# Substitutions in a minibinder against Trafficking protein particle complex subunit 5

The target was Trafficking protein particle complex subunit 5, from Metazoa.

Target sequence: MIKLNHIIFYFYYLFQVNVATFALLFSEIVQYCQNRVYSVSELQTKLSDMGRHVGNHYLDLLFVREKGYRRETKLINMLLFIKNNFWKTLFGREADRLEHSNDDERTYYIIETEHLVNRYISVPKDKGKLNCAAFTAGIIEAVLNGSNFPCKVTAHWHKGTTFMIEFDESVITRDKMVEGK

Starting binder sequence: MREVVRRIERRVDRLMEELDDSDDDDDDDTDIFFLLISYMLEYLGEENGDPEVERIAEKLLRFLEKRR

The predicted pose of the binder on its target:
């Protein structure tokens, strides 16, 4: 009989190896892209474009994997799915926080103290603006848009990494109608 | 430039070796994680017109498809 601690240890060990393999491979991919661009802004755009490509493919996998689960049409439930299930599938853990903007009802934030894709990236101090989380922002954007929650998603250096999700006004309007029935 | 592509291939080959050493074939989350890597490489190969990156992407994708 295998004790619970051994099972948990095997899962944890295997996941840590896979995460490190991805993060190191990602750092080589960033270097590949960096050799083909002329600015940090251009690099972040390329990473975001790659993320949207990946996110469109991942959306198809989400529909296959969610058998038996009814999708909530509520905005908050979709955002919690992103923060928890989506994050765990891609990065092995839930994101740290989900916040709603006080200044703009269309804007939400997903916050993570240390985002995996930045782990092995060497950024010169005079170019410390590069946030490779632009890749992840592209994935989130593609998944939300493809799920009929049109938005723009950007990554920022704030409280670690903050993903700013700016929904189209129609998403907010629709969500208020669903709430009021 | 070519050194980066060779390092990418070595890490992809290591990935495939790690998956072959795993006897846990019902771990769909792990396969999805690495399937996304194949999509990243496919994007890069097409966007940059880089047949070596495209070949690496196809190799990984075929390997993952065989595991299903």
């Amino acid at each position: 009989m295998i004790k619970l601690n051994h099972i948990i240890f095997y899962f944890y060990y295997l996941f840590q190896v896979n995460v490190a393999t991805f993060a190191l491979l990602f750092s080589e991919i960033v270097q590949y892209c960096q050799n083909r661009v002329y600015s940090v802004s251009e690099l972040q755009t390329k990473l975001s474009d790659m993320g949207r490509h990946v996110g469109n493919h991942y959306l198809d996998l989400l529909f296959v994997r969610e058998k038996g689960y009814r999708r909530e049409t509520k905005l908050i439930n979709m955002l919690l799915f992103i923060k928890n299930n989506f994050w765990k599938t891609l990065f092995g853990r839930e994101a740290d926080r989900l916040e709603h903007s006080n200044d703009d009802e269309r804007t939400y934030y997903i916050i993570e103290t240390e985002h995996l894709v930045n782990r092995y990236i060497s950024v010169p101090k005079d170019k410390g603006k590069l946030n490779c989380a632009a890749f992840t922002a592209g994935i989130i954007e593609a998944v939300l848009n493809g799920s009929n929650f049109p938005c723009k998603v950007t990554a920022h250096w704030h409280k670690g990494t903050t993903f700013m999700i700016e929904f189209d006004e129609s998403v907010i309007t629709r969500d208020k109608m669903v709430e009021g029935k | 430039m070519r050194e980066v592509v060779r390092r990418i291939e070595r890490r992809v080959d290591r990935l495939m070796e790690e998956l072959d050493d795993s006897d846990d074939d019902d771990d769909d989350d792990t396969d999805i994680f690495f399937l996304l890597i194949s999509y990243m490489l496919e994007y890069l190969g097409e966007e940059n017109g880089d047949p070596e990156v495209e070949r690496i992407a196809e190799k990984l994708l075929r390997f993952l498809e065989k595991r299903r």

All structures and binding outcomes described here were predicted by computation, and none was measured.

## 1. Arg11→Ala and Ile32→Ser

In the starting design, the first incumbent, binder Arg11 lay against target Leu24 and Leu25 and formed a salt bridge with Glu28. Binder Ile32 touched target Tyr58 and Arg65. Predicted binding with Arg11→Ala and Ile32→Ser held about level, and the incumbent stayed.

Ala11 kept only Leu25, while Ser32 hydrogen-bonded to Tyr58. The salt bridge from binder Asp29 to target Arg65 also disappeared. Either the lost contacts mattered little or the new ones compensated.

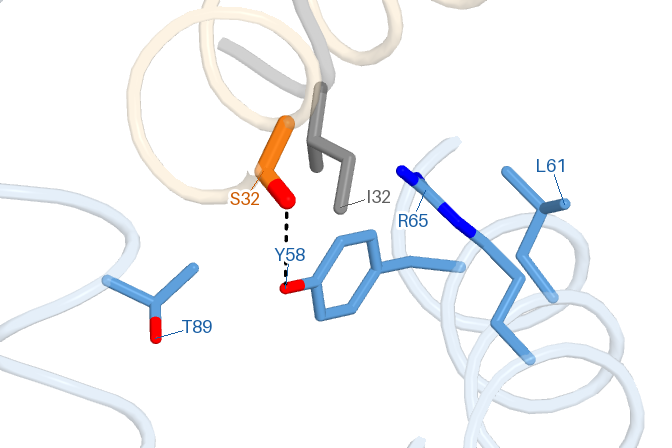
Ile32→Ser beside target Tyr58, Leu61, Arg65 and Thr89, with the old side chain in gray, the new one in orange and target residues in blue. Each close-up shows one of several predicted models, with close polar atoms joined by dashes; only those that persist from model to model count as bonds in the text.

## 2. Tyr43→Met and Asp50→Ser

Binder Tyr43 rested on target Asp49, Met50 and His53, while binder Asp50 hydrogen-bonded to target Tyr32 and paired with Arg36. The Tyr43→Met, Asp50→Ser mutant was built from the incumbent and was predicted to be much the weaker binder.

Met43 retained the tyrosine's partners, but the short, uncharged Ser50 only grazed Tyr32. This suggested that losing the carboxylate was costly, although the substitutions were not tested separately.

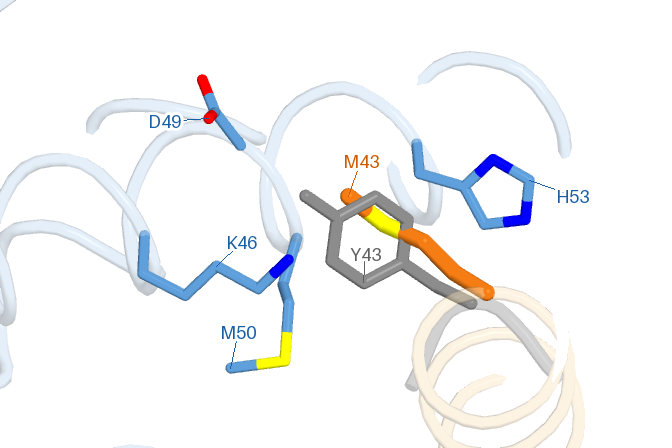
Tyr43→Met with target Lys46, Asp49, Met50 and His53.

## 3. Glu3→Ala

Binder Glu3, in the first helix, had no steady contact with the target. The sequence containing Glu3→Ala was predicted to bind with essentially unchanged tightness and was not carried forward.

Ala3 made no steady contact either, so the charge at this position was probably dispensable.

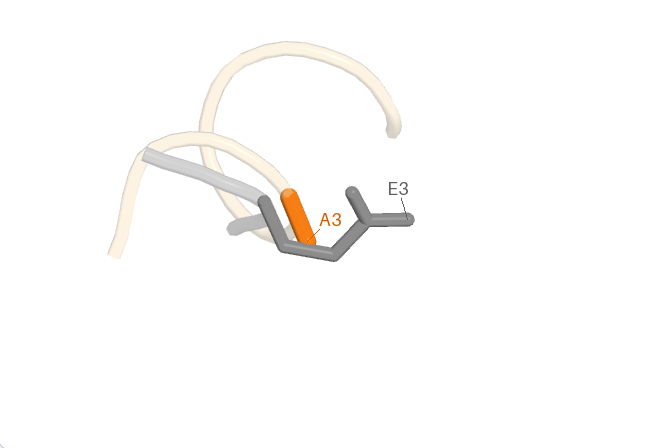
Glu3→Ala, with no target residue near enough to be drawn.

## 4. Arg7→Lys and Tyr43→Gln

Binder Arg7 formed a salt bridge with target Glu28 and a hydrogen bond with Gln31, and binder Tyr43 covered target Asp49, Met50 and His53. With Arg7→Lys and Tyr43→Gln, computed binding remained about the same, leaving the incumbent in place.

Lys7 still touched Glu28 but made neither polar interaction. Gln43 contacted only His53, now with a hydrogen bond. Neither original side chain appeared indispensable, which strengthened the suspicion that Asp50→Ser had harmed mutant 2.

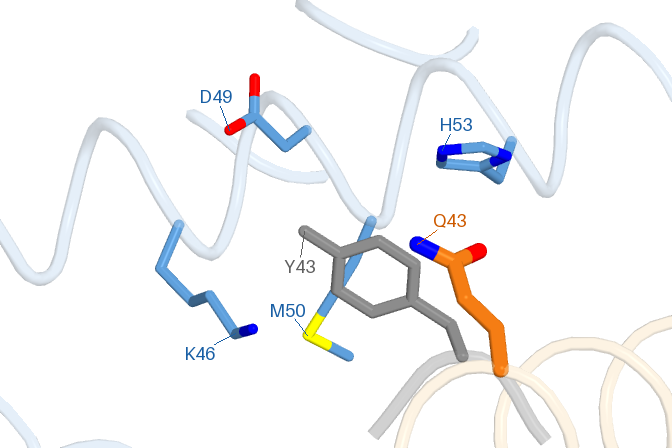
Tyr43→Gln with target Lys46, Asp49, Met50 and His53.

## 5. Met1→Trp and Ile32→Leu

Binder Met1 lay against target Asn35 and Arg36, and binder Ile32 against target Tyr58 and Arg65. The mutant carrying Met1→Trp and Ile32→Leu was modelled as a far weaker binder than the incumbent.

Trp1 found no steady partner. Leu32 kept Tyr58 and exchanged Arg65 for Thr89, while binder Leu35 left target Leu61. Since position 32 had accepted serine in mutant 1, the lost methionine contacts were a plausible cause, but a poor fit of leucine could not be excluded.

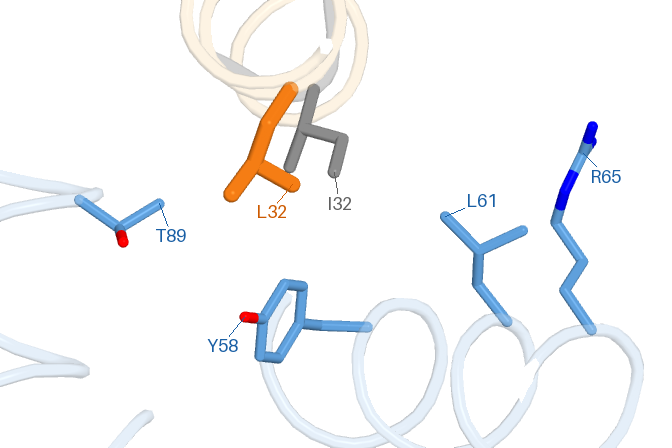
Ile32→Leu with target Tyr58, Leu61, Arg65 and Thr89.

## 6. Phe34→Asn and Tyr39→Pro

In the binder's second helix, Phe34 had no steady target contact and Tyr39 leaned on target His57. The sequence containing Phe34→Asn and Tyr39→Pro was predicted to bind much more loosely.

The binder took up a different position, with Pro39 against target Val54 and His57 and Asn34 lacking a steady partner. Proline cannot donate a backbone hydrogen bond and may have distorted this central interface helix, though removing the ring at position 34 could also have contributed.

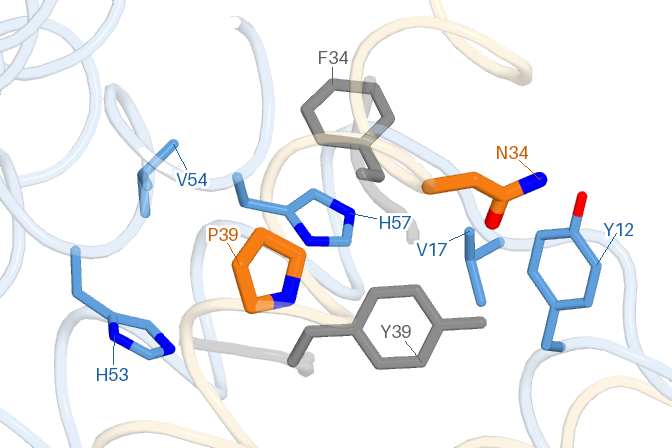
Tyr39→Pro and Phe34→Asn in superimposed designs, with target Tyr12, Val17, His53, Val54 and His57.

## 7. Phe34→Gln

Binder Phe34, which had no steady target partner, was next replaced on its own. Predicted binding with Phe34→Gln worsened.

The binder again docked differently, and Gln34 touched target Tyr12 and Val17. A residue without steady contacts could therefore still matter, perhaps because its aromatic ring supported the binder's fold or orientation.

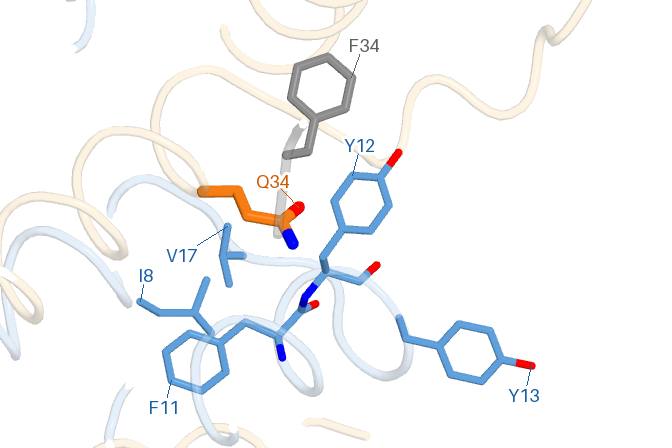
Phe34→Gln in superimposed designs, with target Ile8, Phe11, Tyr12, Tyr13 and Val17.

## 8. Met1→Gly and Ile8→Lys

Binder Met1 touched target Asn35 and Arg36, while binder Ile8 sat among target Leu25, Glu28, Ile29 and Tyr32. Built from the incumbent, the Met1→Gly, Ile8→Lys mutant was the weaker binder in the prediction.

The binder shifted, with its Val4 and Val5 leaving target Tyr32. Gly1 had no steady contact, and Lys8 lay against target Tyr120, Ile121 and Ser122, forming a backbone hydrogen bond with Tyr120. The largely hydrophobic site of Ile8 probably could not accommodate a charge, although the loss of Met1 may have added to the effect.

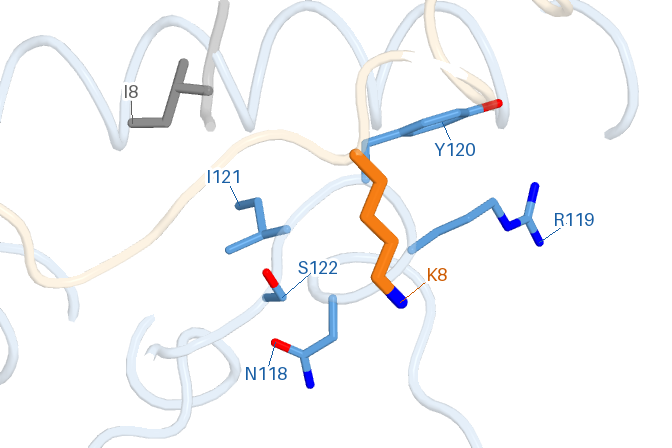
Ile8→Lys in superimposed designs, with target Asn118, Arg119, Tyr120, Ile121 and Ser122.

## 9. Ile37→Val and Leu41→Lys

Binder Ile37 contacted target Phe22 and Leu25, and binder Leu41, one helical turn along, contacted target Ile29. The sequence containing Ile37→Val and Leu41→Lys was expected to bind far more loosely.

No reliable arrangement of the complex emerged, so new contacts could not be assigned. Valine shortened one nonpolar side chain and lysine brought a charge to the same hydrophobic surface. The charge seemed the likelier problem, but its effect was not isolated.

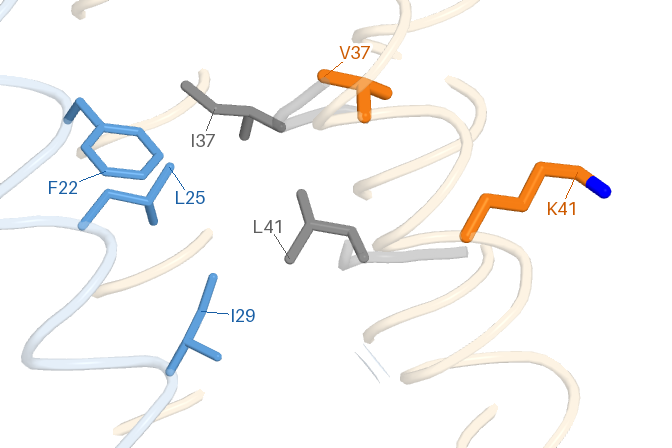
Ile37→Val and Leu41→Lys in superimposed designs, with target Phe22, Leu25 and Ile29.

## 10. Asn48→Ile and Asp50→Glu

Binder Asn48 touched target Tyr32 and Arg36 and hydrogen-bonded to Lys46. In the adjoining loop, binder Asp50 bonded to the same tyrosine and arginine. Computed binding with Asn48→Ile and Asp50→Glu deteriorated sharply.

The binder could not be placed with confidence. Isoleucine cannot form side-chain hydrogen bonds, and glutamate holds its charge farther out than aspartate. Either could have upset this polar network or the turn leaving the second helix.

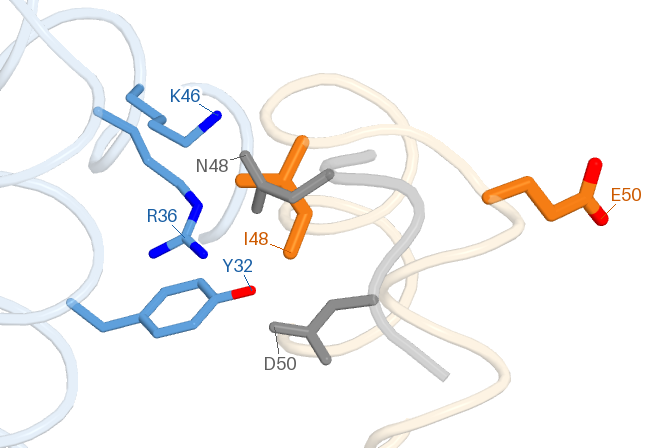
Asp50→Glu and Asn48→Ile in superimposed designs, with target Tyr32, Arg36 and Lys46.

## 11. Val5→Tyr and Val53→Asp

Binder Val5 and Val53, from the first and third helices, both met target Tyr32. The Val5→Tyr, Val53→Asp mutant was predicted to be a much weaker binder than the incumbent.

This complex also had no dependable structure. Extra bulk at position 5 or a charge at position 53 may have disrupted the close fit around the target's tyrosine ring.

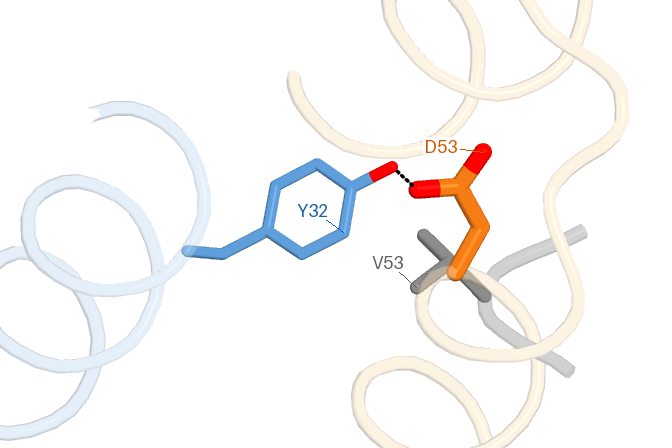
Val53→Asp beside target Tyr32.

## 12. Val4→Tyr and Asn48→Asp

Binder Val4 rested against target Gln31 and Tyr32, while binder Asn48 engaged target Tyr32, Arg36 and Lys46. The sequence containing Val4→Tyr and Asn48→Asp bound more loosely in the model.

The binder settled in another orientation, where neither new residue had a steady contact. Although Asp48 might have complemented the target's nearby positive charges, no such pairing appeared. Crowding by Tyr4 or loss of the asparagine amide could have been responsible.

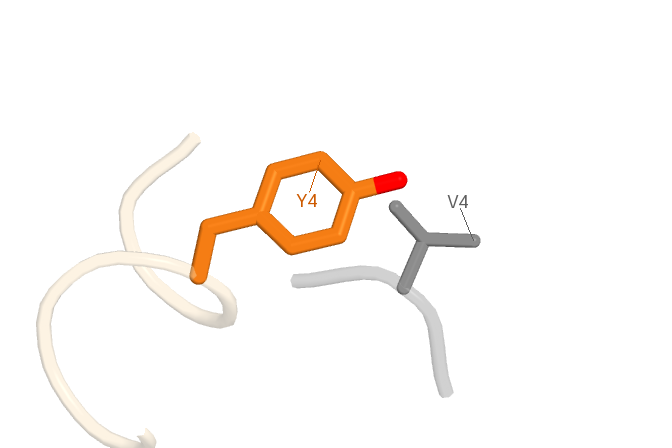
Val4→Tyr in superimposed designs, with no target residue near enough to be drawn.

## 13. Phe34→Tyr

Binder Phe34, still without a steady target contact, received a hydroxyl group on its ring. Predicted binding with Phe34→Tyr improved, and this mutant became the incumbent.

Tyr34 had no steady contact either, and binder Asp29 and Ile32 lost their hold on target Arg65, so the contacts did not explain the gain. Alongside the asparagine and glutamine mutants, the result suggested that this position favored an aromatic ring, with polarity acceptable at its tip.

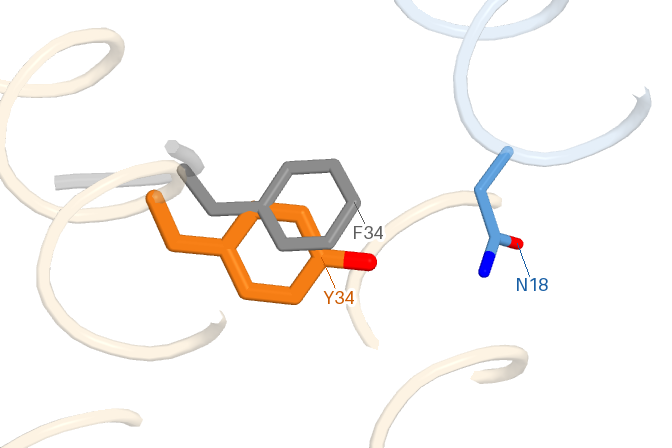
Phe34→Tyr near target Asn18.

## 14. Leu44→Met

Binder Leu44 fitted among target Ile29, Tyr32 and Met50. The Leu44→Met mutant was built from the incumbent carrying Tyr34 and was computed to be much the weaker binder.

Met44 kept Ile29 and Tyr32 but lost Met50. The binder shifted, and its Asn48 no longer hydrogen-bonded to target Lys46. Both side chains are hydrophobic, so shape was the likely difference: branched leucine may have seated the helix more firmly than flexible methionine.

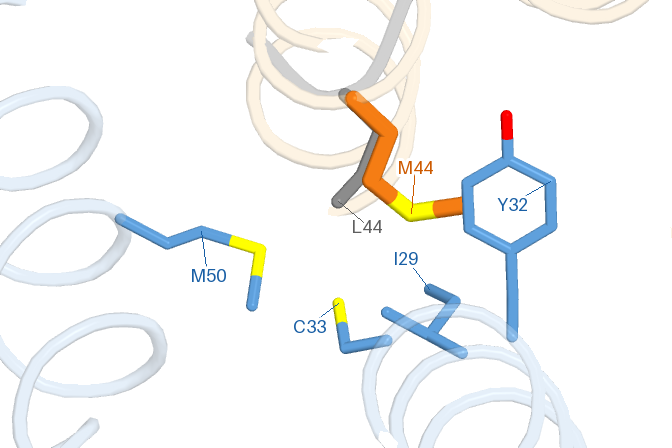
Leu44→Met with target Ile29, Tyr32, Cys33 and Met50.

## 15. Arg7→Gln and Leu15→Phe

Binder Arg7 bonded to target Glu28 and Gln31, and binder Leu15 touched target Thr21. The sequence containing Arg7→Gln and Leu15→Phe was predicted to bind more loosely than the incumbent.

Gln7 only brushed the arginine's former partners. Phe15 kept Thr21 and reached target Leu25, which binder Val12 no longer touched, while binder Ile32 lost target Tyr58 and Thr89. The larger ring may have displaced its neighbors. Loss of the charge at position 7, which lysine had preserved in mutant 4, was another possible cause.

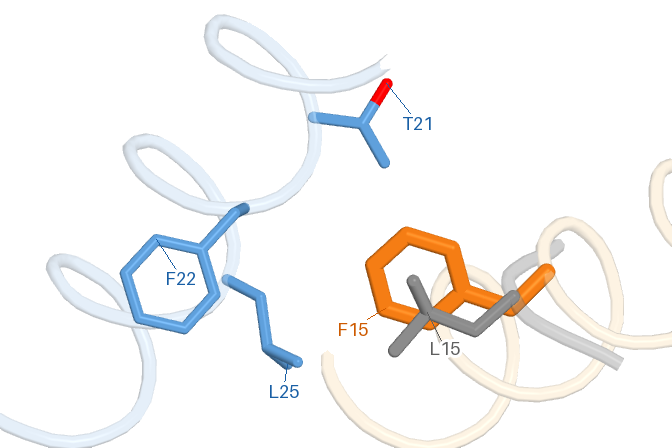
Leu15→Phe with target Thr21, Phe22 and Leu25.

## 16. Asp23→Gly and Leu36→Gln

Binder Asp23 lay in a loop without steady target contact, while binder Leu36 sat against target Val54, Tyr58 and Leu90. Predicted binding with Asp23→Gly and Leu36→Gln improved greatly, and the mutant replaced the incumbent.

Gly23 made no steady contact. Gln36 lay against target Phe22, Tyr58 and Leu90, and hydrogen-bonded both to the backbone of Leu90 and, through a backbone group, with Tyr58. Nearby, binder Tyr34 gained a hydrogen bond to the backbone of target Asn18, and binder Phe33 reached target Val19. Glutamine probably satisfied polar groups in an otherwise hydrophobic site, although glycine may also have helped by relaxing the acidic loop.

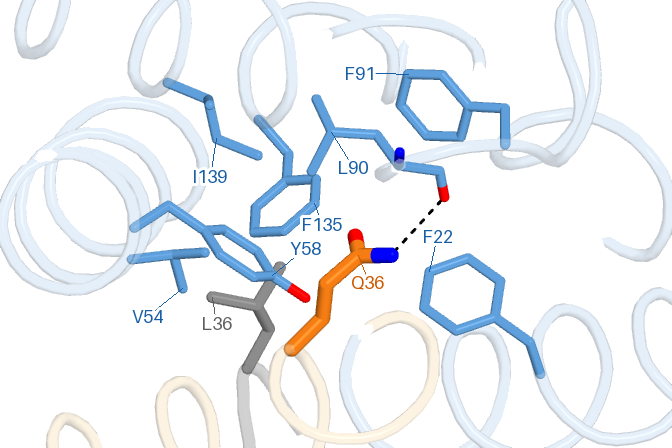
Leu36→Gln with target Phe22, Val54, Tyr58, Leu90, Phe91, Phe135 and Ile139.

## The resulting design and what the target favors

Mutant 16 was the best design overall, carrying Asp23→Gly, Phe34→Tyr and Leu36→Gln. Its interface was modelled with confidence, and its predicted binding far exceeded that of the start.

Final binder sequence: MREVVRRIERRVDRLMEELDDSGDDDDDDTDIFYLQISYMLEYLGEENGDPEVERIAEKLLRFLEKRR

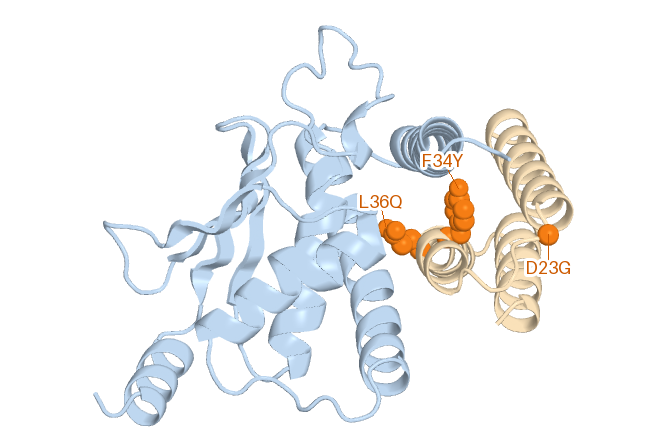
The final complex, with the target in pale blue, the binder in pale orange and the side chains that differ from the start as orange spheres.

The predictions favored a hydrophobic core, with binder Ile8, Phe33, Ile37, Met40, Leu41 and Leu44 covering the target surface around Phe22, Leu25, Ile29 and Met50. Leucine was preferred to methionine at position 44, while Phe33 and Met40 were never varied. Around target Tyr32, the favored designs kept small valines at binder positions 4, 5 and 53, hydrogen-bonding Asn48 and Asp50, and Met1 beside target Arg36.

At the other end of the second helix, the predictions favored tyrosine at binder position 34, which in the final model hydrogen-bonded to target Asn18. They also favored glutamine at position 36, near target Tyr58 and Leu90, though this was tested only together with Gly23. Binder positions 3, 7, 11, 32 and 43 each tolerated at least one substitution.

The changes to avoid, mostly inferred from paired substitutions, were charges at binder positions 8, 41 and 53, larger rings at 1, 4, 5 and 15, proline within the second helix, loss of the aromatic ring at 34, and replacement of Asn48 or Asp50.